User: The target is a DUF4936 family protein from Pseudomonadota.

Target sequence: MTDLYVYYRVARPRLTEARAAAAAVLDTMAASSGVTGTLHQRADDALTWMEVYRNIPDADPFLVTLDAAVDAAGLMACLDGERHVERFILCA

Starting minibinder: SEREQLEQQLEFLRKSLEAWREIMRRAEDEEERKEESVEIENNGHVQRYTRKQLLALAGYQAGLPEKKYTSEEILRAMEKALEDLKRKLRQ

The predicted pose of the binder on its target:
Amino acid sequence: MTDLYVYYRVARPRLTEARAAAAAVLDTMAASSGVTGTLHQRADDALTWMEVYRNIPDADPFLVTLDAAVDAAGLMACLDGERHVERFILCA
Amino acid sequence: SEREQLEQQLEFLRKSLEAWREIMRRAEDEEERKEESVEIENNGHVQRYTRKQLLALAGYQAGLPEKKYTSEEILRAMEKALEDLKRKLRQ
Repeated sequence: MTDLYVYYRVARPRLTEARAAAAAVLDTMAASSGVTGTLHQRADDALTWMEVYRNIPDADPFLVTLDAAVDAAGLMACLDGERHVERFILCA
Repeated sequence: SEREQLEQQLEFLRKSLEAWREIMRRAEDEEERKEESVEIENNGHVQRYTRKQLLALAGYQAGLPEKKYTSEEILRAMEKALEDLKRKLRQ
């Protein structure tokens, strides 16, 4: 089981589009995988967002699907800088 | 609930399968299919998927581990995944 943390900074002029794109990504992943993600903003920076996806049985195919959803939603065009993906597993 | 989540997954799989069938109808061979895109409506939002993007979604939904499938093989796998979901919902 893997938890994914996906974070990035939104370009301020694109904030409305980014909200719609991120919502579409979360909806697509819930519908295609059954994994319900959550969207968070950094407490001290409303333009730094994090998507959290928990309890993923196999991260590799999930990430391929997630990338497709991101591309279809046009999220990358709304970002200021890179999109970062971190994979975590439970400590023993 | 788990039933509600399975129903949501079933509905999305139906839409994905219809989108895949549309690509196969529009294009007569695999080369033409590479250039196609289709729309899927989900939760009030319409998204346009290229064949490559739809393949990633379909492969995940059907549990396919590799990219060497023909469009017909993917279609059959999606049809099997759909029947499996229907069976789970009848329990």

Expert: All structures and outcomes here are model-based predictions, untested by experiment.

User: Does the mutant with methionine in place of the binder's Gln53 and lysine in place of Tyr60 enhance binding?

Expert: No, predicted binding drops sharply. In the starting design, our baseline, Gln53 rests on the target's Ala68 and Ala72, while Tyr60 covers Ser32, Ser33, Pro61, Phe62 and Thr65. The mutant cannot be placed reliably. Losing the broad ring may matter, but the two mutations cannot be separated.

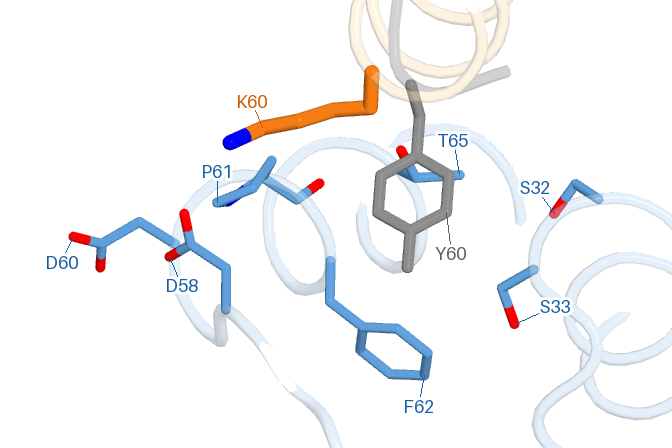
Lysine (orange) in place of Tyr60 (gray), overlaid on the baseline pose near target Ser32, Pro61 and Phe62 (blue). These views use one predicted model apiece and draw its polar contacts as dashes; a bond that most other predictions lack is treated as absent in the text.

User: Is the binder improved by valine in place of Ala56?

Expert: It appears so in the model. Ala56, in the binder's third helix, only grazes the target's Val64, Thr65 and Ala68. Valine packs against all three, probably filling spare room with its extra methyl groups, and binder Asn43 gains contact with target Asp27. This becomes the baseline.

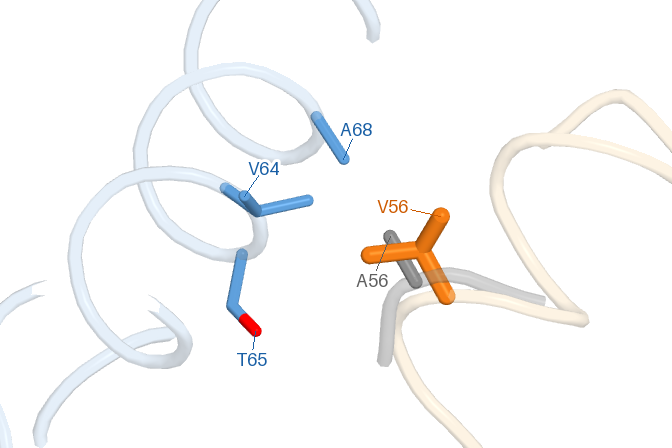
Valine in place of Ala56, with target Val64, Thr65 and Ala68.

User: What does arginine in place of Asn43 do to affinity?

Expert: It lowers predicted affinity. This loop residue keeps its contact with target Asp27 and adds a salt bridge. Exposed ion pairs often gain little over hydration, which may be why this one does not pay.

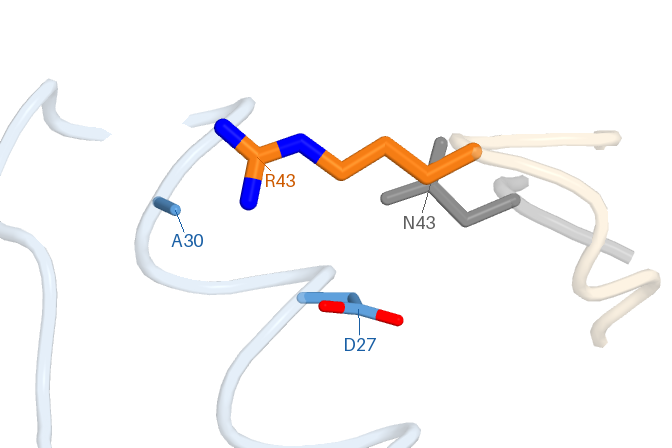
Arginine in place of Asn43, with target Asp27 and Ala30.

User: Do leucine in place of Gln47 and phenylalanine in place of Tyr49 enhance binding?

Expert: Yes, predicted binding rises greatly. Both sit on the binder's second strand and give up hydrogen bonds to target Thr28. Leu47 packs against Ala24, Thr28, Ala72 and Ala73, Phe49 stays on Ala72, and binder Arg48 gains a backbone-to-backbone hydrogen bond with Ala72. This alanine-rich surface seems to suit nonpolar partners. Both mutations enter the baseline.

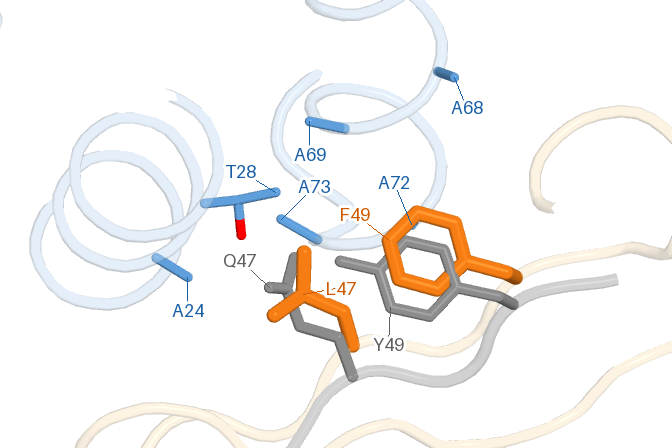
Leucine in place of Gln47 and phenylalanine in place of Tyr49, with target Ala24, Thr28, Ala72 and Ala73.

User: Is the binder improved by isoleucine in place of Leu47 and histidine in place of Tyr60?

Expert: It appears not; modelled binding is far worse. No dependable pose emerges. Isoleucine branches earlier than leucine and histidine is smaller than tyrosine, so either could disturb a well-packed patch.

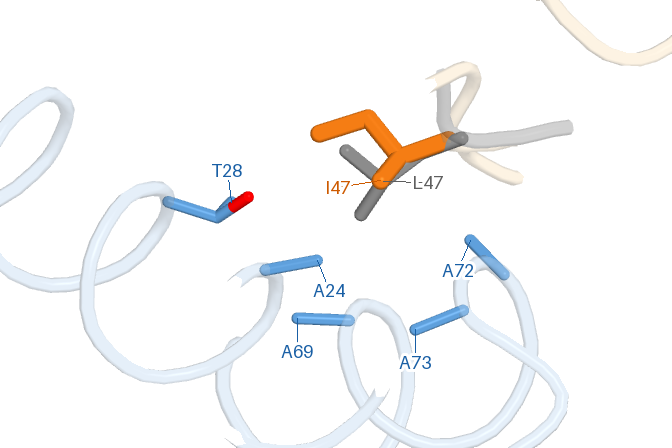
Isoleucine in place of Leu47, overlaid on the baseline pose near target Ala24, Ala72 and Ala73.

User: What does glutamate in place of Gln53 do to affinity?

Expert: It lowers computed affinity steeply. The side chain moves from target Ala68 to Val64, while binder Val56 loses Ala68 and His45 loses its packing on target Asp27. The interface appears to shift, though the contacts do not reveal why.

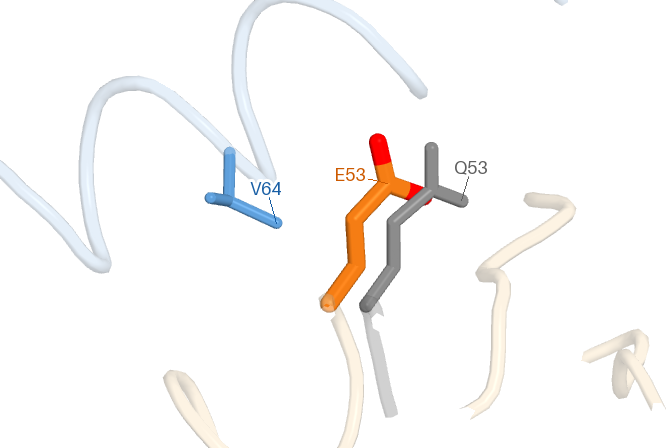
Glutamate in place of Gln53 near target Val64, with the baseline overlaid on the mutant's pose.

User: Does histidine in place of Phe49 enhance binding?

Expert: No, predicted binding is much weaker. Histidine scarcely reaches target Ala72, where phenylalanine packs, and the neighbouring Arg48 backbone bond disappears. A larger, nonpolar ring may help seat the strand.

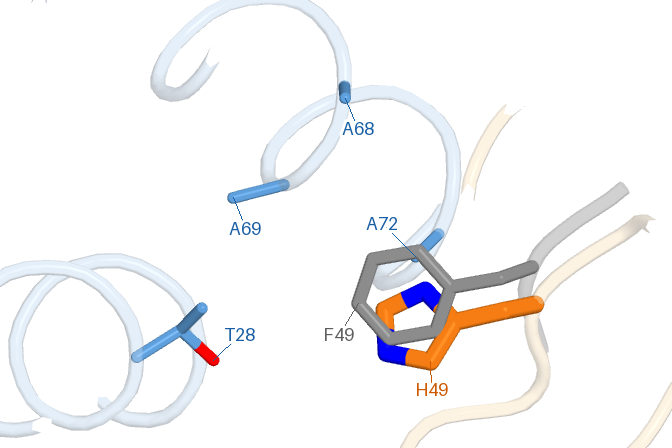
Histidine in place of Phe49, with target Thr28, Ala68 and Ala72.

User: Is the binder improved by tyrosine in place of Phe49 and leucine in place of Tyr60?

Expert: It appears not; predicted binding worsens greatly. Tyr49 leaves target Ala72 and only brushes Thr28, while Leu60 keeps just Pro61 and Thr65. The Arg48 backbone bond also goes. Both sites lose packing, so either may be responsible.

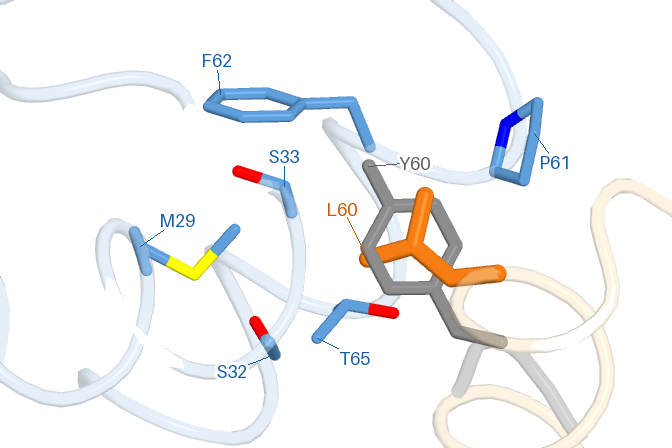
Leucine in place of Tyr60, with target Ser32, Pro61, Phe62 and Thr65.

User: What do leucine in place of Phe49 and lysine in place of Tyr60 do to affinity?

Expert: They cut expected affinity heavily. Leu49 hardly meets target Ala72, Lys60 merely skims Pro61 and Phe62, and the Arg48 backbone bond is lost. These side chains seem unable to cover what the flat rings do.

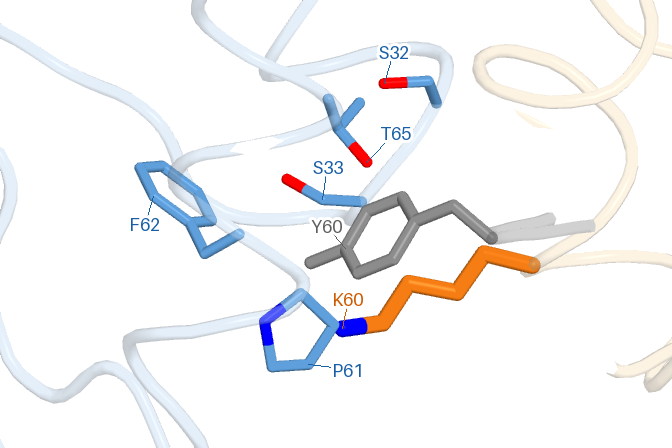
Lysine in place of Tyr60, with target Ser32, Pro61 and Phe62.

User: Do glycine in place of His45 and aspartate in place of Tyr60 enhance binding?

Expert: No, modelled binding falls drastically. In the baseline, His45 on the second strand lies against target Ala23, Ala24 and Asp27, hydrogen bonding to the last. Glycine removes that side chain and aspartate trades a ring for a short acid, leaving no trustworthy pose.

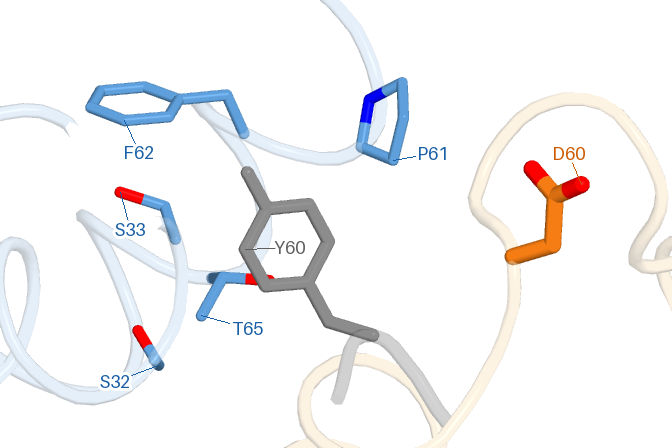
Aspartate in place of Tyr60, overlaid on the baseline pose near target Ser32, Pro61 and Phe62.

User: Is the binder improved by leucine in place of Tyr60 alone?

Expert: It appears not; computed binding is far poorer. Leucine retains target Ser32, Pro61 and Thr65 but misses Ser33 and Phe62. New hydrogen bonds form elsewhere, yet the Arg48 backbone bond goes. This single mutation suggests that the site needs tyrosine's reach and shape, beyond simple hydrophobicity.

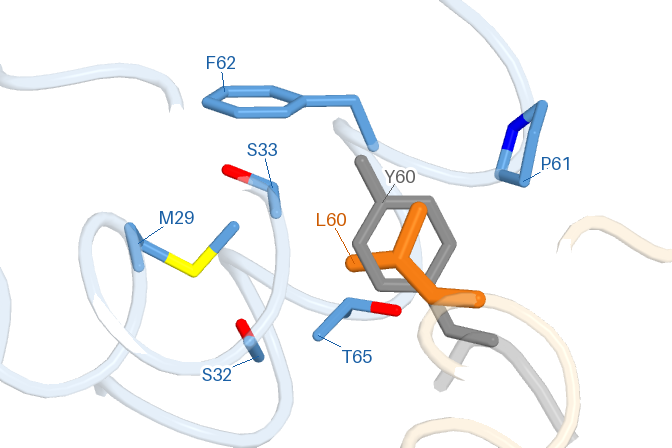
Leucine in place of Tyr60, with target Ser32, Ser33, Pro61, Phe62 and Thr65.

User: What do leucine in place of Asn42 and glutamine in place of Leu47 do to affinity?

Expert: They lower predicted affinity greatly. On the first strand, Leu42 packs against target Asp27 and Thr28, which asparagine only grazes. But Gln47 keeps only Ala24, and binder His45 slips off Ala23 and Ala24. Lost nonpolar packing at 47 is a plausible cause, though not an isolated one.

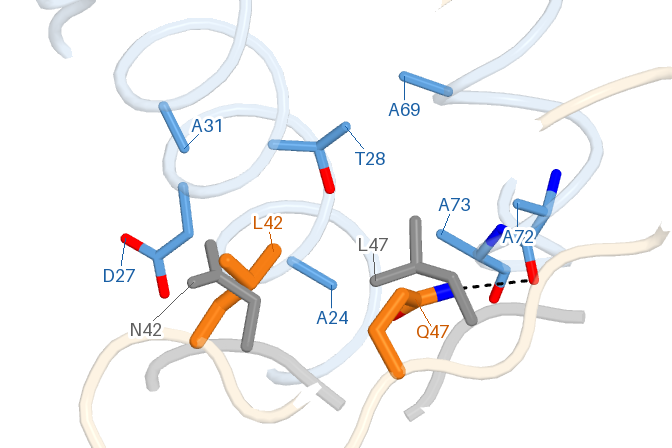
Leucine in place of Asn42 and glutamine in place of Leu47, with target Ala24, Asp27, Thr28 and Ala72.

User: Does histidine in place of Gln61 enhance binding?

Expert: No, expected binding is much reduced. Gln61, in the third helix, touches target Ser32, whereas histidine meets target Asp60 in a different binding pose. The original arrangement may not accommodate a rigid ring here.

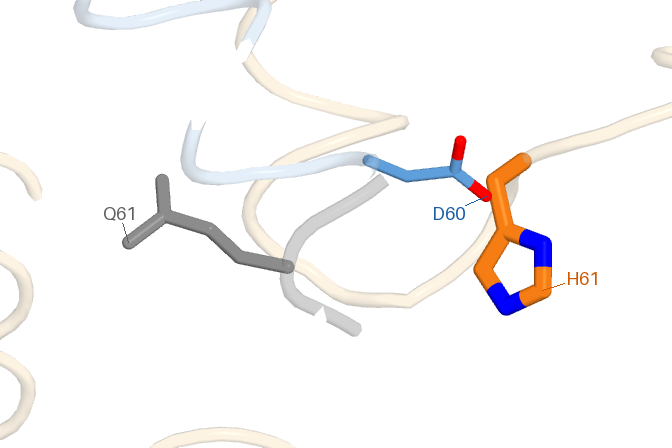
Histidine in place of Gln61 near target Asp60, with the baseline overlaid on the mutant's pose.

User: Is the binder improved by valine in place of Phe49 and serine in place of Gln61?

Expert: It appears not; predicted binding suffers badly. Ser61 still touches target Ser32, but Val49 makes only glancing contact with Ala72, and the Arg48 backbone bond vanishes. That echoes the other replacements of Phe49, although serine may contribute.

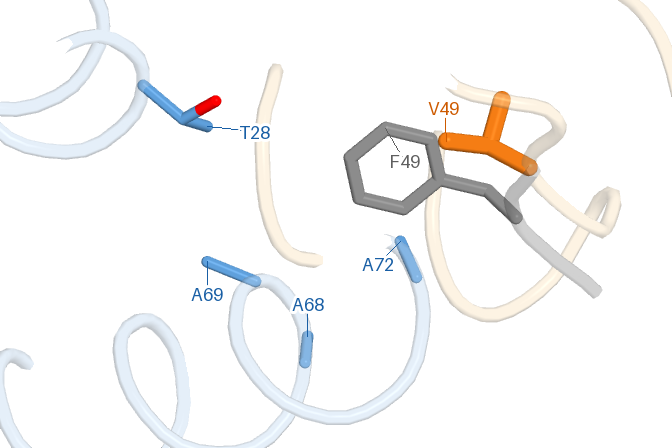
Valine in place of Phe49, with target Thr28, Ala68 and Ala72.

User: What does tyrosine in place of Gln5 do to affinity?

Expert: It lowers modelled affinity. This first-helix residue moves from Gly34 to Thr36 along a target loop. The swap alone does not explain the decline.

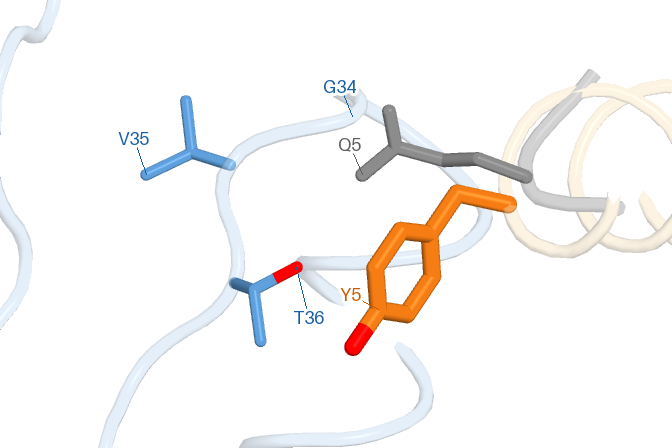
Tyrosine in place of Gln5, with target Gly34, Val35 and Thr36.

User: Do histidines in place of Val56 and Leu57 enhance binding?

Expert: No, predicted binding drops a long way. His57 hydrogen bonds to target Thr65, which leucine only brushes, but His56 trades Thr65 and Ala68 for Pro61. Binder His45 and Leu47 lose some contacts too. The bulkier polar pair may push the binder out of register.

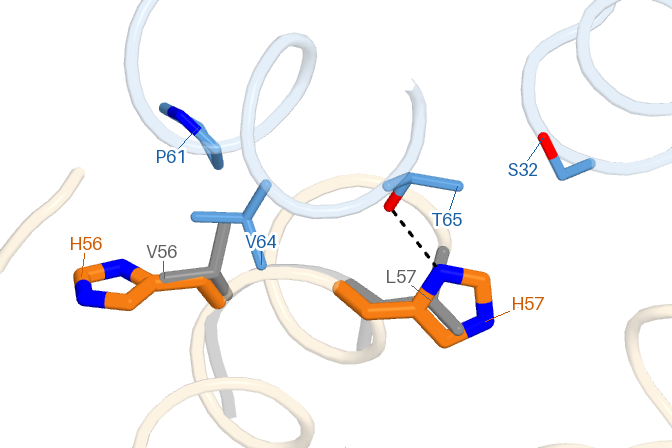
Histidines in place of Val56 and Leu57 near target Pro61, Val64 and Thr65, with the baseline overlaid on the mutant's pose.

User: Is the binder improved by tyrosine in place of Arg51 and aspartate in place of Gln53?

Expert: It appears so, and the predicted gain is large. Position 51, in the third helix, has no consistent target contact before or after. Asp53 keeps target Ala68 and adds Asp71, despite their like charges, while binder Leu47 loses target Thr28. These contacts do not explain the gain, and neither mutation can be credited alone. Both are kept.

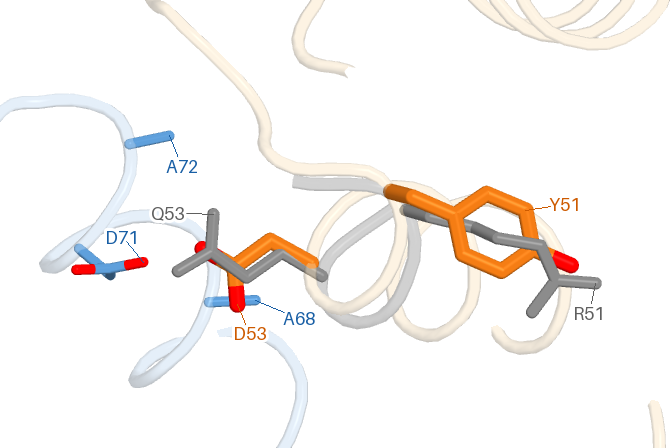
Tyrosine in place of Arg51 and aspartate in place of Gln53, with target Ala68, Asp71 and Ala72.

User: Which design comes out best, and what does this target want?

Expert: That mutant does, carrying Leu47, Phe49, Tyr51, Asp53 and Val56. It is predicted to bind far better than the start, with a confidently modelled interface.

Final sequence: SEREQLEQQLEFLRKSLEAWREIMRRAEDEEERKEESVEIENNGHVLRFTYKDLLVLAGYQAGLPEKKYTSEEILRAMEKALEDLKRKLRQ

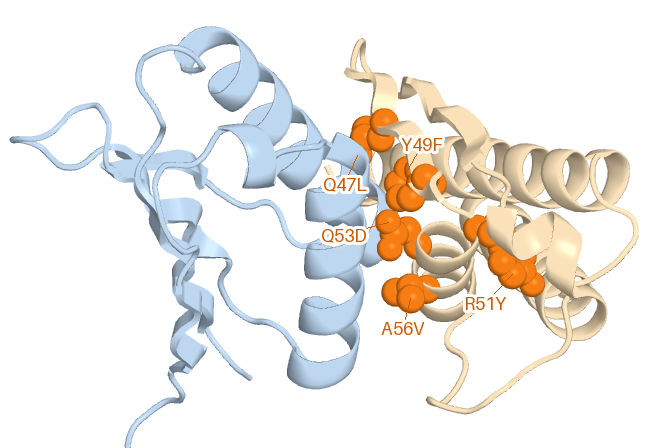
The final complex, with the target pale blue, the binder pale orange and the mutated side chains as orange spheres.

The predictions favor close, largely nonpolar packing on the target's helices. On the binder's strand, they favor Leu47 against target Ala24, Ala72 and Ala73, and Phe49 against Ala72, alongside the Arg48 backbone bond. On its third helix, they favor compact Val56 against target Val64, Thr65 and Ala68, the broad Tyr60 ring spanning Ser32 to Phe62 across two helices, and Gln61 at Ser32. Asp53 is supported only together with Tyr51.

Binder Asn42, Asn43 and His45 surround target Asp27, while Phe12 covers Thr28, Ala31 and Ser32, though Phe12 is never varied.

The predictions argue against smaller side chains at binder positions 49 and 60, arginine at 43, glutamate at 53, histidine at 61 and tyrosine at 5. An added salt bridge or hydrogen bond is no guarantee of better predicted binding, especially when packing is lost.